A glutamate juts from a β-strand of the target, an ACT domain-containing protein from Thermococci, on a face where acidic side chains mingle with nonpolar ones. The binder modelled against this face is a nanobody.

Target sequence: MRHYEILRIKENGKIEIPLEWAYEVGLVKDAYFLVEIDTDLNEIHLERIALPGKELVEIELVVKDKPGVLAKITGTLGRHRINILFSEAEEMEQIGLGAIVAVVDVSQMDISKEELIAELQNIEEVMEVSLKEIE

Starting nanobody: QVQLVESGGGVVQPGRSLRLSCAASGFTLGFSIMGWYRQAPGKQRELVASILSNSVGKYYADSVKGRFTISRDNSKNTMYLQMNSLKPEDTAVYYCAKRDFSLRRKGSEVWGQGTQVTVSS

Structure prediction before any mutation:
């Protein structure tokens, strides 16, 4: 169902969504939304990626740009009950590397963050791994 | 404001050494790849060396392998290029650059203003 509302911005960088619509899409305290800002089109896109109570982590990896490396990474995450909510990759073709950032739900993770880093680093194509908490 | 400032360029004779420094201000080095690039007159800018955040992953162009060493000191927000056994072909303006892969800064690039290296008799 689509709703339309014209909202006047009363304070720079702030928008107040009518509470009825906010509840319909889960725009509630402690939910997580991905915000995409396109400055060429003057658009802001919001998508809920997690309900309240989830524990989110950003995983940052530098990998060799080879077939199958993403499958090894996602396989490792899946074995440890880690759900991928969002990911982006960028290629550095001159040096044969790729950078991957992933936002993941670790609420059901069955190993420690330190053990996850170690398992990801054991993947041959993975050159660097770091984790960053999402507050 | 984010800035990169190169230093250490100069005029040297073939076979000598120089060490370039790239000081970063206005940010931490974080999840990024830093690199040294060079541009000789009439030529396209080329990647010389790159270094990962953990300082372990390093890349060198074939033309400088074995002669140049890249390093970074994250506590000082500084990247270095040790250039040994310099050749006239290494004459160029050398630039440092940072490409950020953090979610908030994905795809952003920051460039320094360049430092001249001249290798001549």
């Amino acid at each position: 169902m689509r709703h339309y509302e014209i909202l006047r911005i009363k304070e720079n960088g702030k928008i107040e969504i009518p509470l009825e619509w906010a509840y319909e899409v889960g725009l509630v305290k402690d939910a997580y939304f991905l915000v995409e800002i396109d400055t060429d089109l003057n658009e802001i896109h919001l998508e809920r990626i997690a309900l309240p109570g989830k524990e989110l982590v950003e995983i940052e990896l530098v990998v060799k740009d080879k077939p199958g490396v993403l499958a090894k990474i996602t396989g490792t995450l899946g074995r440890h009950r880690i759900n991928i909510l969002f990911s982006e990759a960028e290629e550095m073709e001159q040096i044969g590397l790729g950078a991957i950032v992933a936002v993941v739900d670790v609420s059901q993770m069955d190993i420690s963050k330190e053990e996850l880093i170690a398992e990801l680093q054991n993947i041959e194509e993975v050159m660097e791994v770091s984790l960053k908490e999402i507050e | 404001q984010v800035q990169l400032v190169e230093s250490g360029g100069g005029v040297v004779q073939p076979g000598r050494s120089l060490r370039l420094s790239c000081a970063a201000s206005g940010f931490t080095l974080g999840f990024s790849i830093m690199g040294w690039y060079r541009q000789a007159p009439g030529k396209q800018r080329e990647l010389v060396a790159s270094i990962l955040s953990n300082s372990v992953g390093k890349y060198y162009a074939d033309s400088v392998k074995g002669r140049f060493t890249i390093s970074r000191d994250n506590s000082k927000n500084t990247m270095y290029l040790q250039m040994n056994s310099l050749k006239p072909e290494d004459t160029a303006v050398y630039y440092c650059a940072k490409r950020d892969f953090s979610l908030r800064r994905k795809g952003s690039e920051v460039w320094g203003q360049g430092t001249q290296v001249t290798v001549s008799s």

Every structure and effect described here is a model's prediction, untested by experiment. Numbering runs sequentially along each chain and follows no antibody scheme. Each mutant is made from the template, meaning the best design so far, and compared with it.

## N54Q

Does N54Q, in CDR2, compromise binding? Yes, predicted binding suffers.

Binder N54 hydrogen-bonds to the backbone of target M127 and rests against target E128, which it also bonds through its own backbone. Glutamine keeps the amide but adds a carbon, and the mutant has no reliable pose. The extra length may carry the amide past its partner.

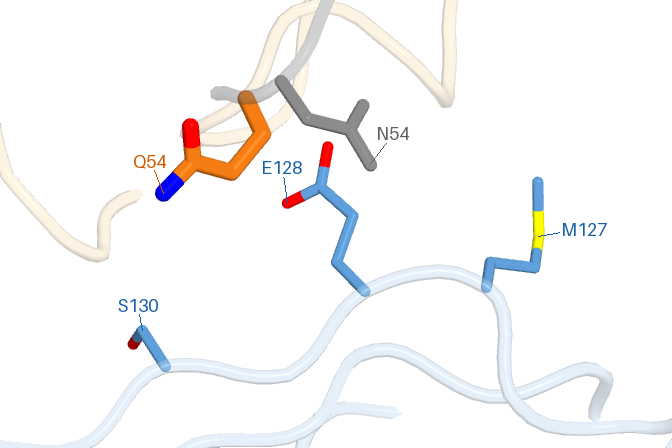
N54Q beside target M127, E128 and S130, with the old side chain gray, the new one orange and target residues blue. Here and below, any dashes link polar atoms that lie close in one sampled model; the text goes by what most predictions agree on, which may be fewer bonds.

## R99S

Which way does R99S, in CDR3, shift affinity? Downward; it likely drops sharply.

Binder R99 forms a salt bridge with target E90. Serine has neither the charge nor the reach to replace it, which may be why the model cannot place this mutant with confidence.

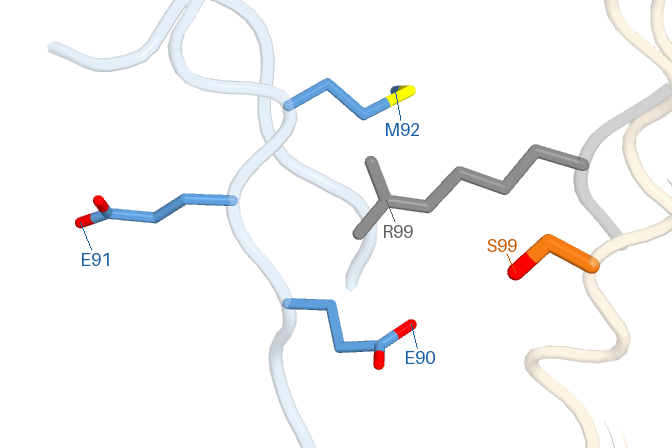
R99S with target E90, E91 and M92.

## R99K

Might R99K make the nanobody a weaker binder? Not weaker, just about equivalent in the prediction.

Lysine keeps the salt bridge to target E90, suggesting that a positive charge on a long side chain is what counts here. With nothing gained, the template retains arginine.

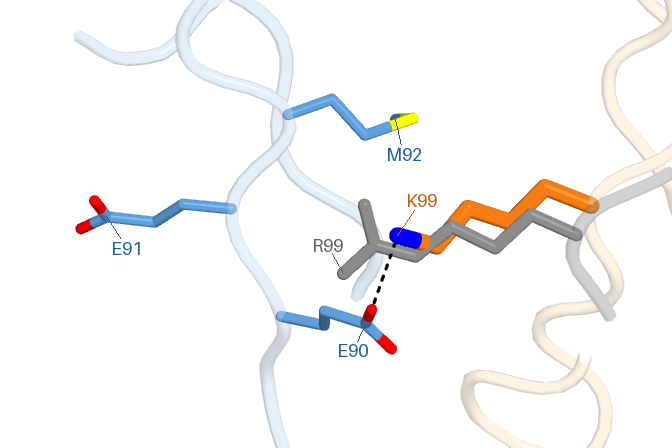
R99K with target E90, E91 and M92.

## L52H

Should you prioritize L52H when choosing binders to make? No, expected binding falls steeply.

Binder L52, in CDR2, nestles among target V62, L97, M127 and E128. With histidine, no dependable pose emerges. A flat, polar ring is probably a poor match for this largely greasy patch.

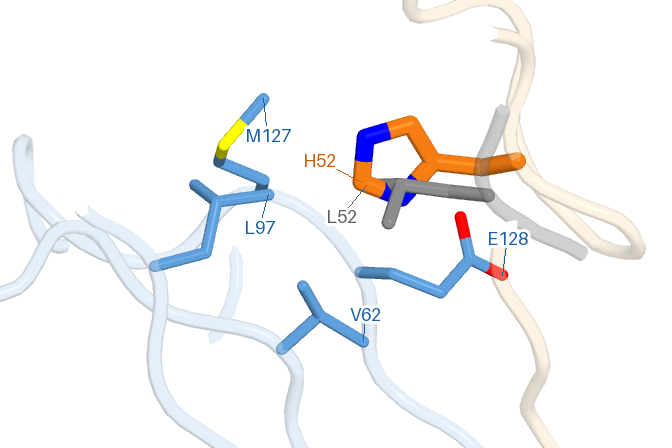
L52H among target V62, L97, M127 and E128.

## N54H

Can you tell whether N54H compromises binding? It does, and the predicted loss is large.

The template's hydrogen bonds to target M127 and E128 give way to an uncertain placement. Both glutamine and histidine can form hydrogen bonds, so this position seems to depend on asparagine's compact geometry as well.

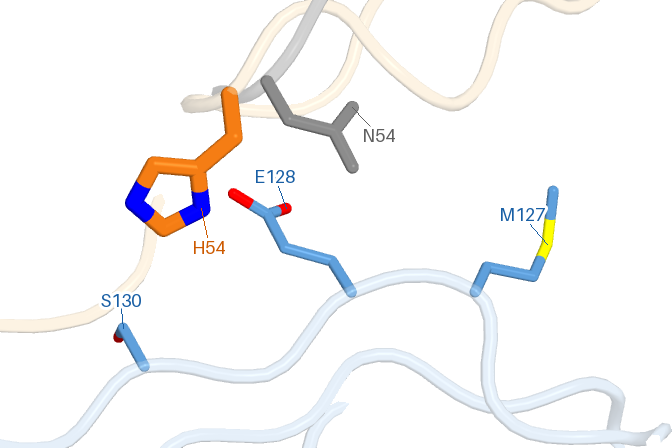
N54H laid onto the template's pose, beside target M127, E128 and S130.

## R99H

In which direction does R99H move affinity? Downward; affinity likely drops.

Where arginine pairs with target E90, histidine yields no trustworthy pose. It is shorter and mostly uncharged at neutral pH, so all three substitutions here point to a need for a positive charge that reaches the glutamate.

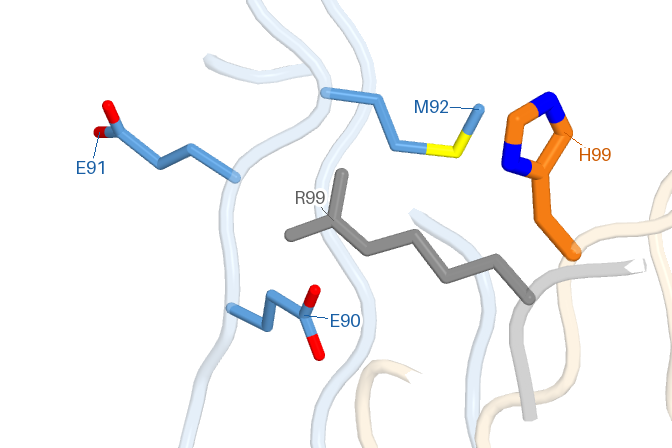
R99H with target E90, E91 and M92.

## S50N

Would S50N, in CDR2, make this a weaker binder? Yes, it is modelled as weaker.

Binder S50 only grazes target I95, yet asparagine leaves the complex ill defined. That faint contact does not explain the loss, though there may be little room for a larger side chain.

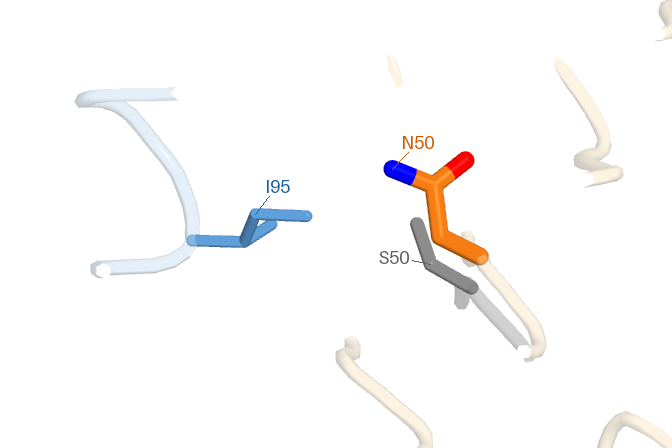
S50N near target I95.

## G57A

Does G57A, also in CDR2, deserve priority? Not particularly; computed binding is about the same.

Binder G57 brushes target M127, and alanine brushes target L97 too. Elsewhere, binder L47 loses contact with target Q94, binder L52 parts from target M127, and binder S53 drops its backbone hydrogen bond to target E128. These shifts have little apparent net effect, and glycine stays.

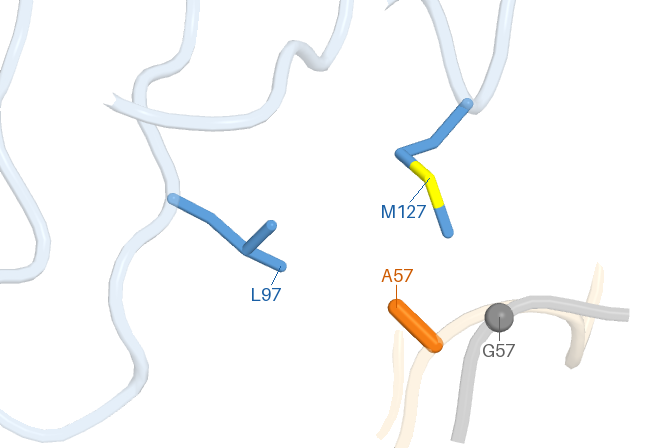
G57A beside target L97 and M127.

## S50K

Is binding compromised by S50K? Yes, severely, according to the prediction.

Serine's light touch on target I95 is replaced by a pose too uncertain to read. Asparagine and lysine are both larger than serine, which suggests crowding, and lysine may also force a charge against a nonpolar neighbour.

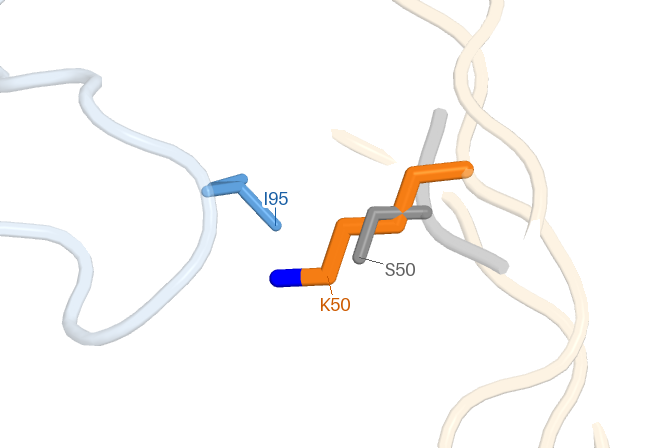
S50K near target I95.

## K58T

Where would you expect K58T to send affinity? In neither direction; it is likely about unchanged.

Neither lysine nor threonine at this CDR2 position makes lasting contact with the target, which probably explains the indifference. The starting nanobody remains the template.

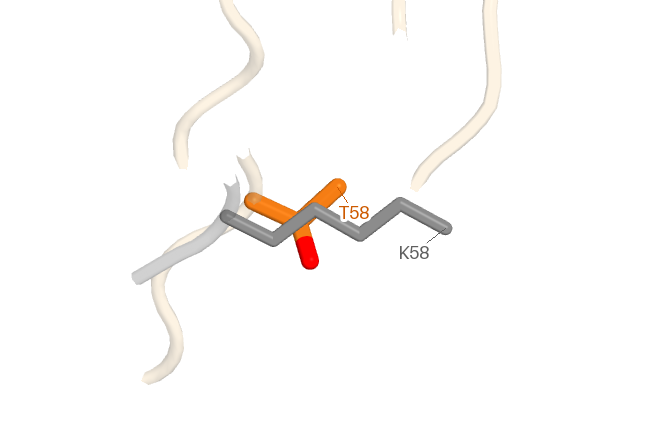
K58T, with no target residue close enough to be drawn.

## K106F

Might K106F, in CDR3, weaken the binder? No, it is in fact predicted to bind far more strongly.

Binder K106 lies against target E88 and forms a salt bridge with it. Phenylalanine gives up that bridge but spreads across target E88, A89, E90, A99, I100 and V101. Covering this stretch of sheet with a broad hydrophobic ring plausibly repays more than the ion pair, which must compete with water. K106F joins the template.

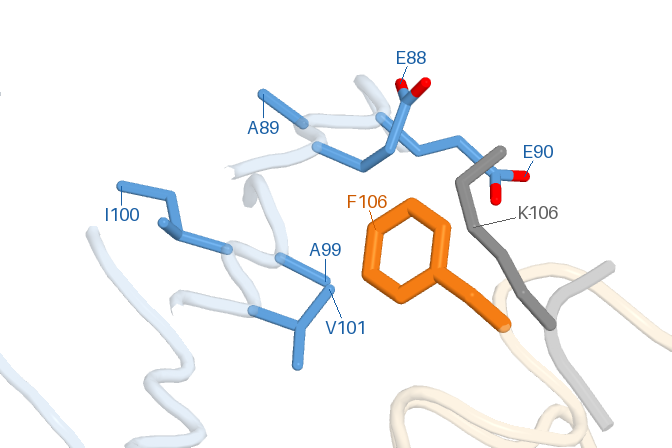
K106F against target E88, A89, E90, A99, I100 and V101.

## F31L

Should you prioritize F31L, in CDR1? Yes, predicted binding rises.

In the current template, binder F31 touches target E60, L61, V62, E128, V129 and S130. Leucine keeps all but V62 and adds a backbone hydrogen bond to target E60, although binder N54 loses a hydrogen bond to target E128. The smaller side chain may let the loop settle closer to the strand. F31L is carried forward alongside K106F.

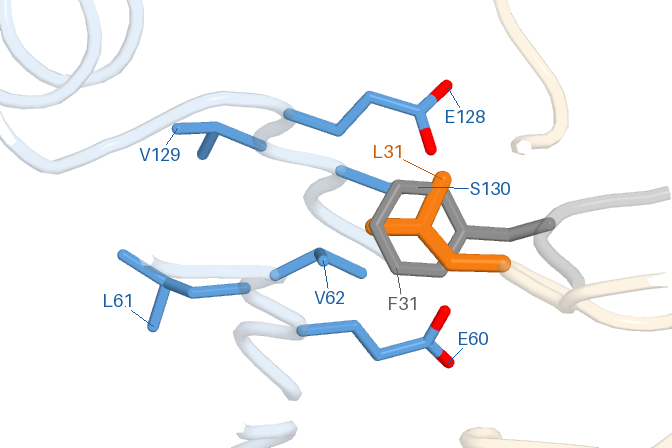
F31L with target E60, L61, V62, E128, V129 and S130.

## I33L

Does I33L, in CDR1, compromise binding? No, modelled binding is intact and about the same.

Binder I33 leans on target M92, and leucine also reaches target I95. Binder N54 regains its hydrogen bond to target E128, while binder L31 loses touch with target L61. The exchange looks even, and the template keeps isoleucine.

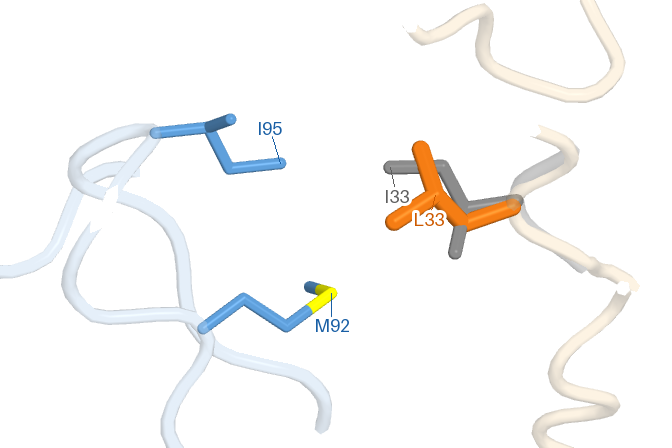
I33L beside target M92 and I95.

## F106L

Which way does affinity move with F106L? Downward; it likely falls.

Leucine still meets target E88, E90 and V101 but lacks the ring's contacts with A89, A99 and I100. Binder G107 gains a backbone hydrogen bond to target E90, and binder L103 stops packing against target E58. Hydrophobicity alone seems insufficient, since the ring covers ground that both leucine and lysine miss. F106 stays.

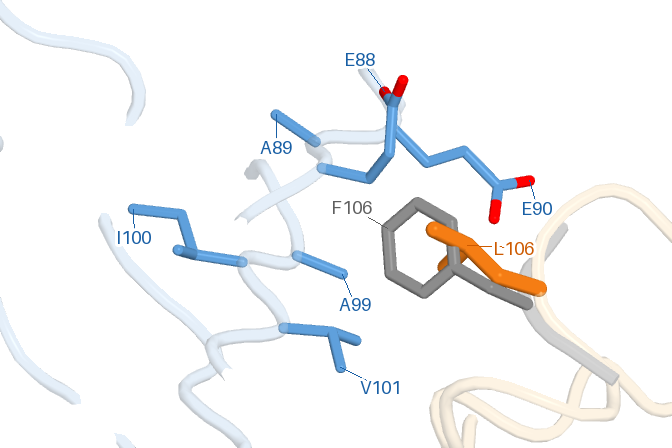
F106L against target E88, A89, E90, A99, I100 and V101.

## L31H

Could L31H make the nanobody a weaker binder? Yes, a far weaker one by the model's estimate.

Histidine retains contact with target E60 and E128 but loses L61, V129 and S130, along with the backbone hydrogen bond to E60. Binder N54 also loses its bond to the backbone of target M127. New contacts from binder L47 to target I95 and binder R99 to target M92 evidently do not compensate. As phenylalanine and leucine both engage more of this patch, it probably prefers a nonpolar partner.

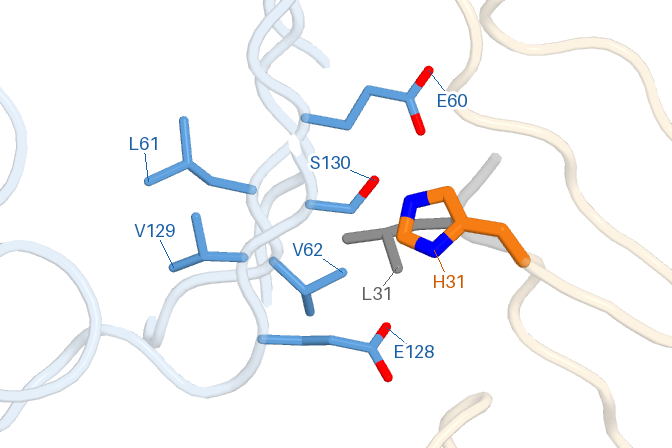
L31H with target E60, L61, V62, E128, V129 and S130.

## F101K

Is F101K, in CDR3, one to prioritize? No, set it aside; expected binding falls a long way.

Binder F101 sits on target V62, M92 and A99, whereas the lysine mutant finds no convincing pose. Despite the many glutamates on this face, these immediate neighbours are nonpolar, and burying a charge among them is probably costly.

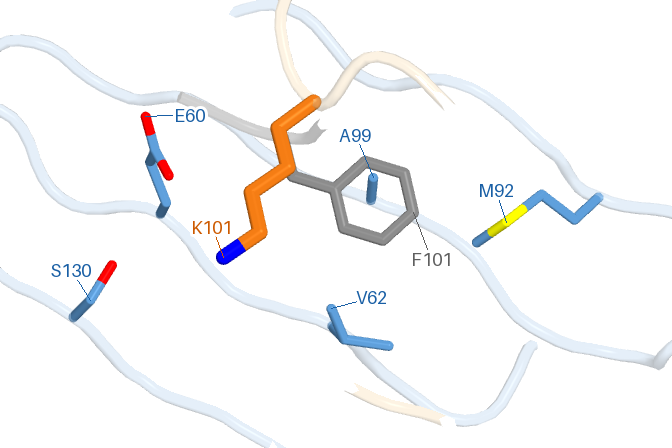
F101K with target E60, V62, M92, A99 and S130.

## What this target wants

The best design carries F31L and K106F. It is predicted to bind far better than the starting nanobody, and its interface is modelled with confidence.

Final nanobody: QVQLVESGGGVVQPGRSLRLSCAASGFTLGLSIMGWYRQAPGKQRELVASILSNSVGKYYADSVKGRFTISRDNSKNTMYLQMNSLKPEDTAVYYCAKRDFSLRRFGSEVWGQGTQVTVSS

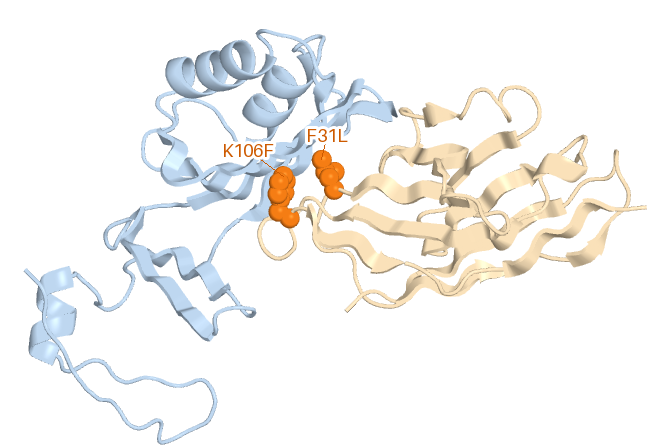
The whole final complex, with the target pale blue, the binder pale orange and the side chains changed by F31L and K106F as orange spheres.

The predictions favor hydrophobic side chains fitted to the target's sheet. On the binder, that means a broad ring at 106, leucine at 31, and nonpolar residues kept at 52 and 101. Binder L103 also packs on the sheet, though no mutation tests its role.

They also favor two polar anchors: arginine or lysine at binder position 99 to pair with target E90, and asparagine at 54 to bond with target M127 and E128. Binder position 50 does best as a small serine, while 33, 57 and 58 tolerate the substitutions tried.

The changes to avoid in the binder are histidine or lysine in place of the hydrophobic anchors, extra bulk at 50 or 54, and loss of the charge at 99. Acidic as this face is, the predictions favor matching each side chain to its immediate neighbours over simply adding positive charge.